# Mutations in a minibinder against bacterial 4-diphosphocytidyl-2-C-methyl-D-erythritol kinase

Target kinase: MKGSEWTERANAKINLGLKILGKRSDGYHDILSVVQGIDLADTLHFKFAQHSSMTCTSPDIPCNRDNLVMRALALFSQRAPVSCQPLAVHLEKHTPMGAGLGGGSADAAATLRALNALHDRPFDAEGLRVLAAELGSDIPFLVEGGTAVMRGRGEVLQPLDWLGDVYYVLVYPDVAVSTAWAYDHVDLTLTDQNPYTTFVNSLSGGCVNCWELMEVLENDFLPVVESAYPIVATLRSHLEQTGARATSMSGSGSTVYGLFDDRNAALKAEKKLRARGHRSFFCQPLVSDTYN

Starting binder: MITQEELVEIVNEVLAERESEIGLRVKDQGDGNVAVLDADGRHLFNISFDIYLQSDVETYSEKVELAQEVAEDIYDANEFAQQEELARRR

All complexes were modelled, and every outcome was predicted from them rather than measured.

## L44F/N46Y/I51M/F80N

The L44F/N46Y/I51M/F80N variant was predicted to underperform the starting design by a wide margin. Originally, N46 on binder strand 3 paired backbones with target C56 and hydrogen-bonded to the backbone of target S58, P59 and I61. Binder I51 and F80 provided packing, while L44 only grazed target T57. Tyrosine may have been too bulky to replace asparagine beside the target loop, but the variant could not be placed reliably, and no mutation could be blamed individually.

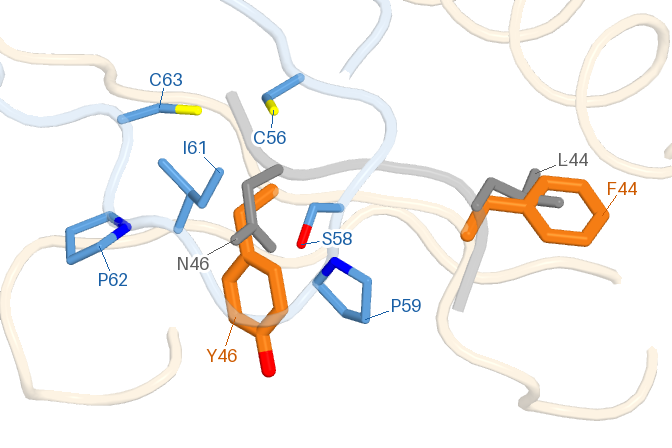
Binder N46Y and L44F, with old side chains in gray, new ones in orange, and target C56, S58, P59, I61, P62 and C63 in blue. In every panel, a dashed line is a polar contact in that particular model; the text follows the consensus of the predictions, so the two can differ.

## H43M/F80N

H43M/F80N was predicted to destabilize the complex greatly relative to the starting design. Binder loop residue H43 had rested against target P59, and F80, on binder helix 3, against target H45 and H90. No dependable binding mode emerged without them. Losing ring-to-ring packing was a plausible cause, although either mutation could have been responsible.

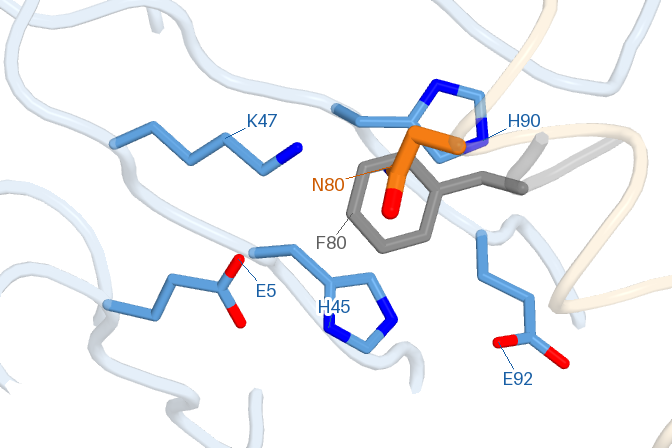
Binder F80N with target E5, H45, K47, H90 and E92.

## L44F/D73L/D76P/F80Y

The binder with L44F/D73L/D76P/F80Y was a far weaker predicted hit than the starting design, and its placement was uncertain. Of the binder residues replaced, only F80 had made substantial contact. Proline at position 76 could have disrupted helix 3, or the added hydroxyl at position 80 could have fitted poorly against the target histidines; these possibilities were not separated.

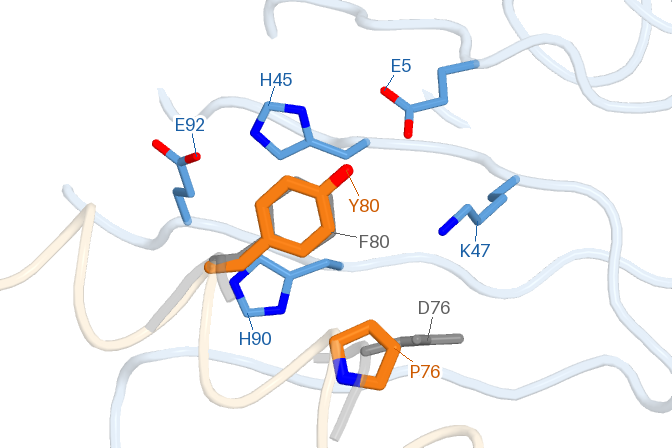
Binder F80Y and D76P with target E5, H45, K47, H90 and E92.

## D31P

D31P was predicted to outperform the starting design and became the running best. This binder loop position made a backbone hydrogen bond to target N64 both before and after mutation, so the contacts did not explain the gain. Proline restricts backbone motion and may have held the loop in a suitable shape.

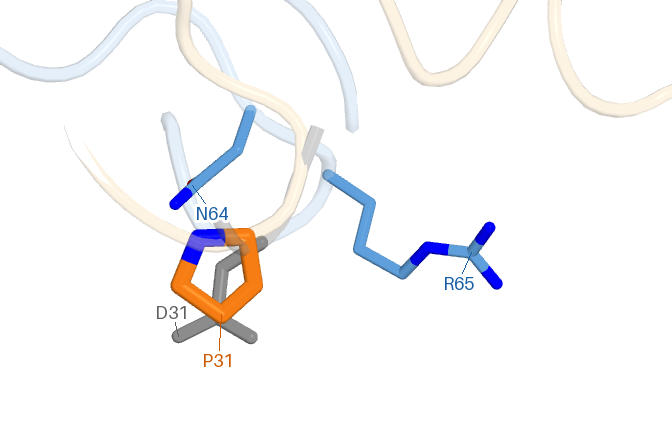
Binder D31P with target N64 and R65.

## G32L

G32L strongly destabilized the modelled complex relative to the running best. Binder G32 had only brushed target C63 and N64, yet the leucine variant had no reliable placement. Glycine fits tight spaces and permits unusual backbone angles, and the loop may have needed either property.

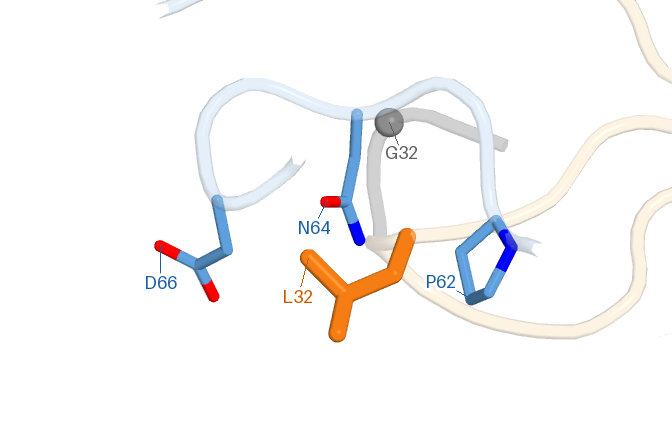
Binder G32L, superimposed on the earlier design's pose, with target P62, N64 and D66.

## D50Y/E69D

The binder with D50Y/E69D was a stronger predicted hit than the running best, and both mutations were carried forward. On binder helix 2, D50 had formed a salt bridge with target R65 and a hydrogen bond to its backbone; Y50 instead packed against target R65 and M70. On binder helix 3, D69 kept the hydrogen bond and packing with target H51 and also touched target Q50.

Elsewhere, binder Y52 gained contact with target H51, while binder P31 lost its bond to target N64. An aromatic ring suits arginine and methionine side chains and may have repaid the lost salt bridge, but neither mutation was tested alone.

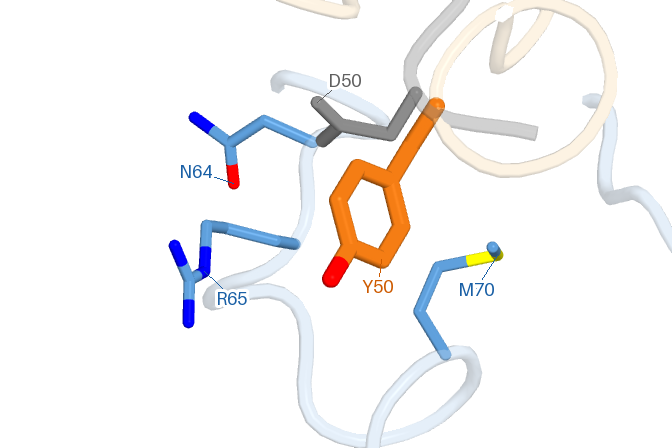
Binder D50Y with target N64, R65 and M70.

## I51N/L66Y/D76N/E84D

I51N/L66Y/D76N/E84D was predicted to underperform the running best severely. Binder N51 traded packing against target S52 and M70 for a hydrogen bond to the S52 backbone. On binder helix 3, N76 lost the salt bridge that D76 had made with target K47, while Y66 still lay against target H51. Binder D84 gained a hydrogen bond to target T57 but remained near the like-charged target E92. The new polar contacts apparently did not offset the losses.

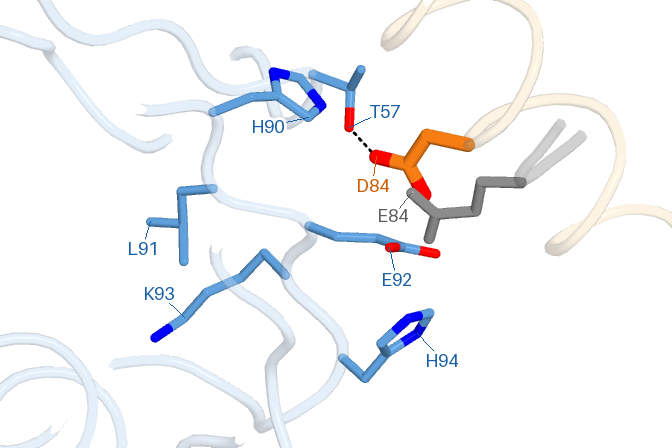
Binder E84D with target T57, H90, L91, E92, K93 and H94.

## G32S/N33Q/Y50A/I51H

G32S/N33Q/Y50A/I51H was predicted to leave the complex far less stable than with the running best, and no trustworthy arrangement was found. N33, on binder strand 2, had packed against target P62 and hydrogen-bonded to the target C63 backbone, a geometry that the longer glutamine might not preserve. The variant also removed the binder's loop glycine and both helix 2 side chains that met target M70, leaving several possible causes.

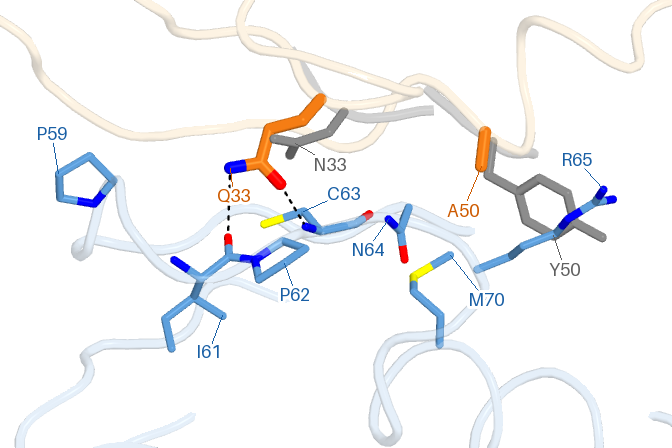
Binder N33Q and Y50A with target residues including P62, C63, R65 and M70.

## D69E/E84D

The binder with D69E/E84D was a much weaker predicted hit than the running best. Binder E69 retained contact with target Q50 and a hydrogen bond to target H51, but neither it nor binder L66 packed against that histidine any longer. Binder D84 left a negative charge beside target E92, as before. Looser packing may have contributed, although these modest changes did not clearly account for so large a drop.

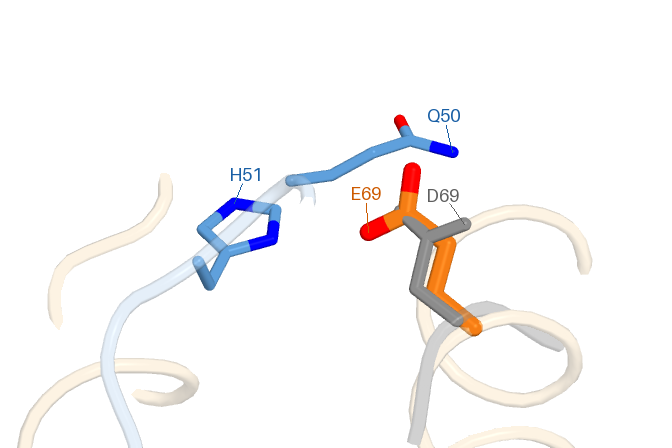
Binder D69E with target Q50 and H51.

## I47M

I47M was predicted to underperform the running best substantially. Both side chains packed against target T55 from binder strand 3. However, neighboring binder S48 lost hydrogen bonds to target S53 and C63 while gaining one to target M54, and binder L66 lost contact with target H51. The longer, unbranched methionine may have altered how the strand sat on the target.

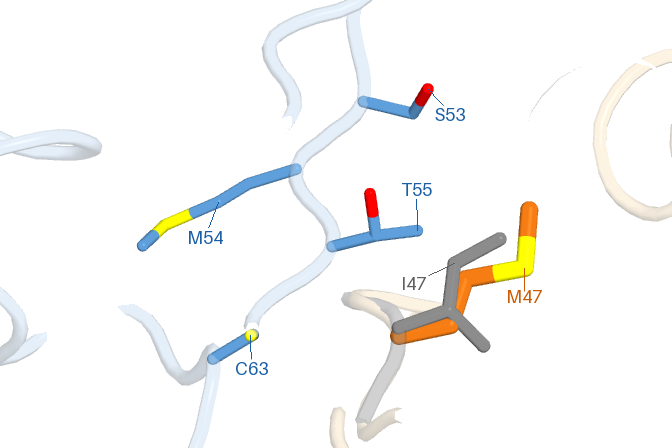
Binder I47M with target S53, M54, T55 and C63.

## H43F/D73Q

H43F/D73Q was predicted to stabilize the complex, and this variant became the running best. Whereas binder H43 had met only target P59, F43 lay along target T57, S58 and P59. Binder D73 had made only glancing contacts, but Q73 packed against target strand residues S53, T55 and A88. A more hydrophobic ring and a longer, neutral side chain plausibly covered these surfaces better, even though binder I51 moved from target S52 and M70 to target H51. Their separate contributions were unknown.

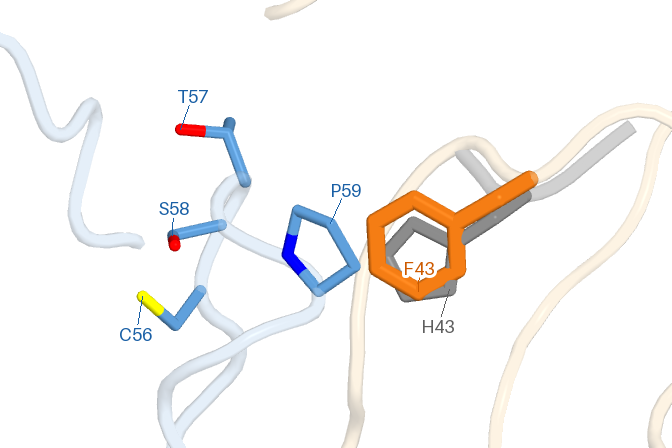
Binder H43F with target C56, T57, S58 and P59.

## N33R/F43E

The binder with N33R/F43E was a far weaker predicted hit than the running best and could not be positioned with confidence. Both original residues had engaged the target loop spanning T57 to C63. Long, charged side chains were probably poor substitutes for a compact amide and an aromatic ring against target P62 and P59, respectively.

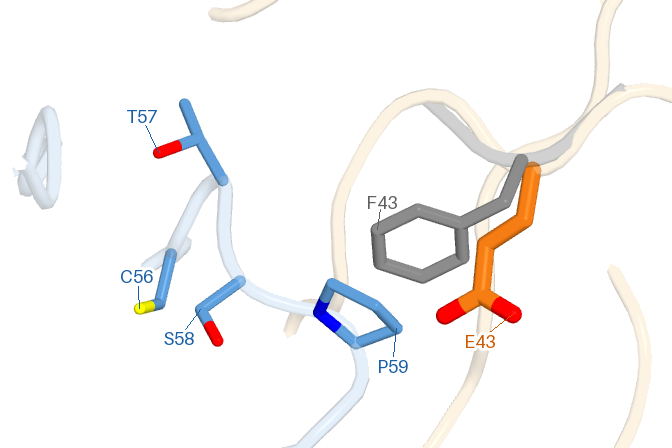
Binder F43E, superimposed on the earlier design's pose, with target C56, T57, S58 and P59.

## L44V/I51M/E84Y/E85H

L44V/I51M/E84Y/E85H was predicted to outperform the running best, and all its mutations were retained. Binder E84 had placed a negative charge near target E92. Neutral Y84 packed against target T57, E92, K93 and H94 and hydrogen-bonded to the K93 backbone. Binder M51 left target H51 and recovered contact with target S52 and M70, while binder V44 and H85 only skimmed target T57.

Relieving repulsion and adding aromatic packing at position 84 offered a plausible explanation, but E84Y was not isolated. The gain came despite binder Q73 losing its packing against target T55 and A88.

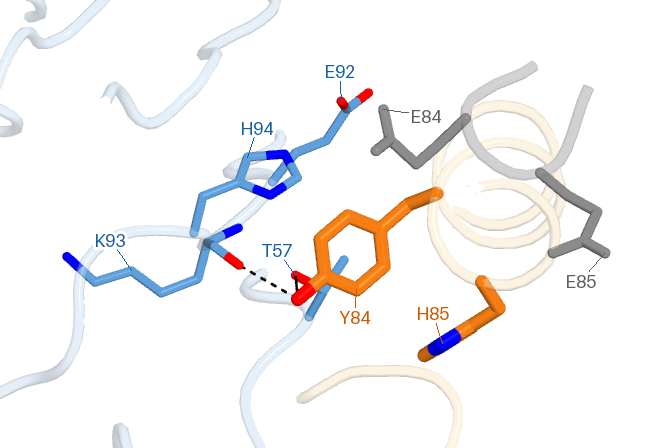
Binder E84Y and E85H with target T57, E92, K93 and H94.

## I47L

I47L left the predicted stability of the complex about unchanged and was not carried forward. Leucine packed against target T55 as isoleucine had, and binder N33 gained packing against target C63. Taken with I47M, this suggested that the position preferred a compact, branched aliphatic side chain.

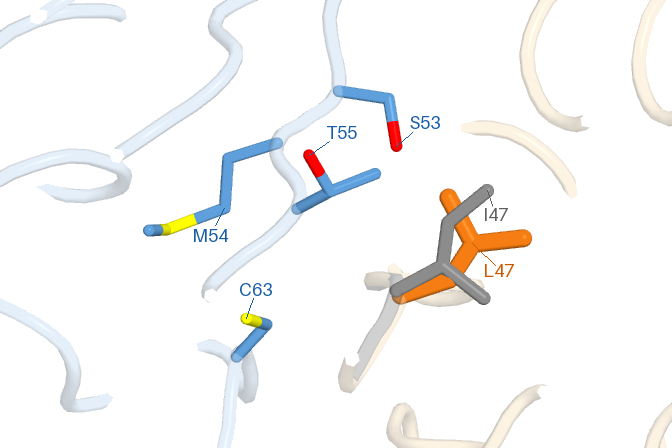
Binder I47L with target S53, M54, T55 and C63.

## N46L/Y52H/D69S/Q73M

The binder with N46L/Y52H/D69S/Q73M was a much weaker predicted hit than the running best. Binder L46 preserved backbone pairing with target C56 and packed against target I61, but lost the hydrogen bonds to the backbone of target S58 and I61. Binder H52 gave up the tyrosine's packing against target H51 and S53.

Binder S69 hydrogen-bonded to target H51, and binder M73 touched target H51 and S53, but the binder shifted and its S48 disengaged from target C63. Losing polar anchors to the target loop may have outweighed the new contacts.

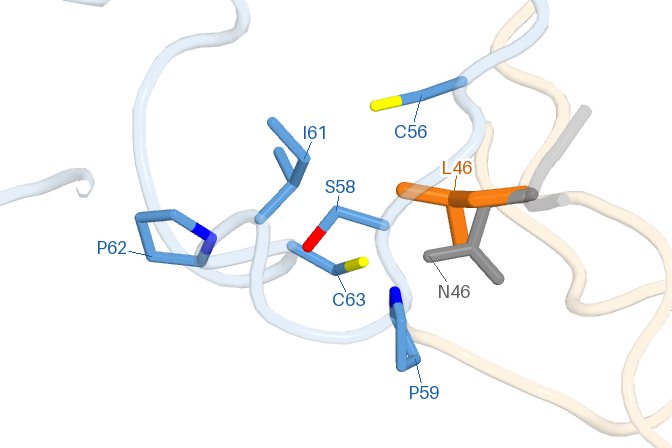
Binder N46L with target C56, S58, P59, I61, P62 and C63.

## Final design and predicted preferences of the target

The overall best design carried D31P/H43F/L44V/D50Y/I51M/E69D/D73Q/E84Y/E85H. It was predicted to far outperform the starting binder, and its interface was modelled with confidence.

Final binder: MITQEELVEIVNEVLAERESEIGLRVKDQGPGNVAVLDADGRFVFNISFYMYLQSDVETYSEKVELAQDVAEQIYDANEFAQQYHLARRR

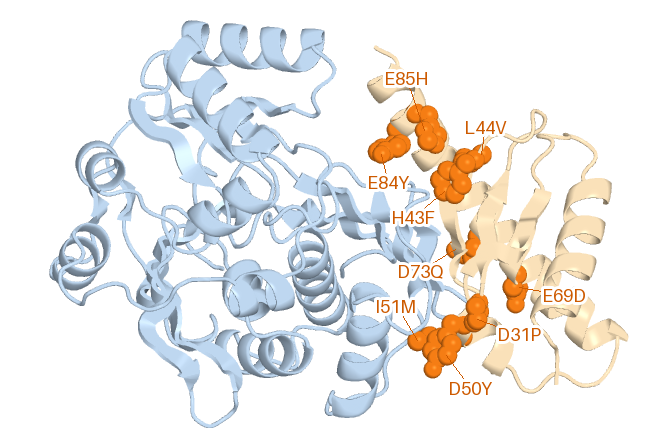
The final complex, with the target in pale blue, the binder in pale orange, and side chains that differ from the start as orange spheres.

The predictions favored a binder strand that paired with the target backbone, through binder N46 to target C56 and binder S48 to target M54. These small polar residues also hydrogen-bonded to the adjoining target loop, as did binder N33. Binder F45 and an isoleucine or leucine at position 47 covered target T55, and the nearby binder loop fared best with proline at 31 and glycine at 32.

Around this core, the favored designs used aromatic side chains: binder F43 along target T57 to P59, Y50 against target R65, Y52 against target H51 and S53, F80 against target H45 and H90, and Y84 against target E92 to H94. Binder M51 supplied hydrophobic contact with target M70, and binder D76 a salt bridge with target K47. Support for these choices came from contacts and combined mutations.

The predictions most directly disfavored leucine at binder position 32 and methionine at 47. With less certainty, they argued against replacing binder N33, N46 or F80, putting proline in helix 3, or placing an acidic side chain at 43 or 84.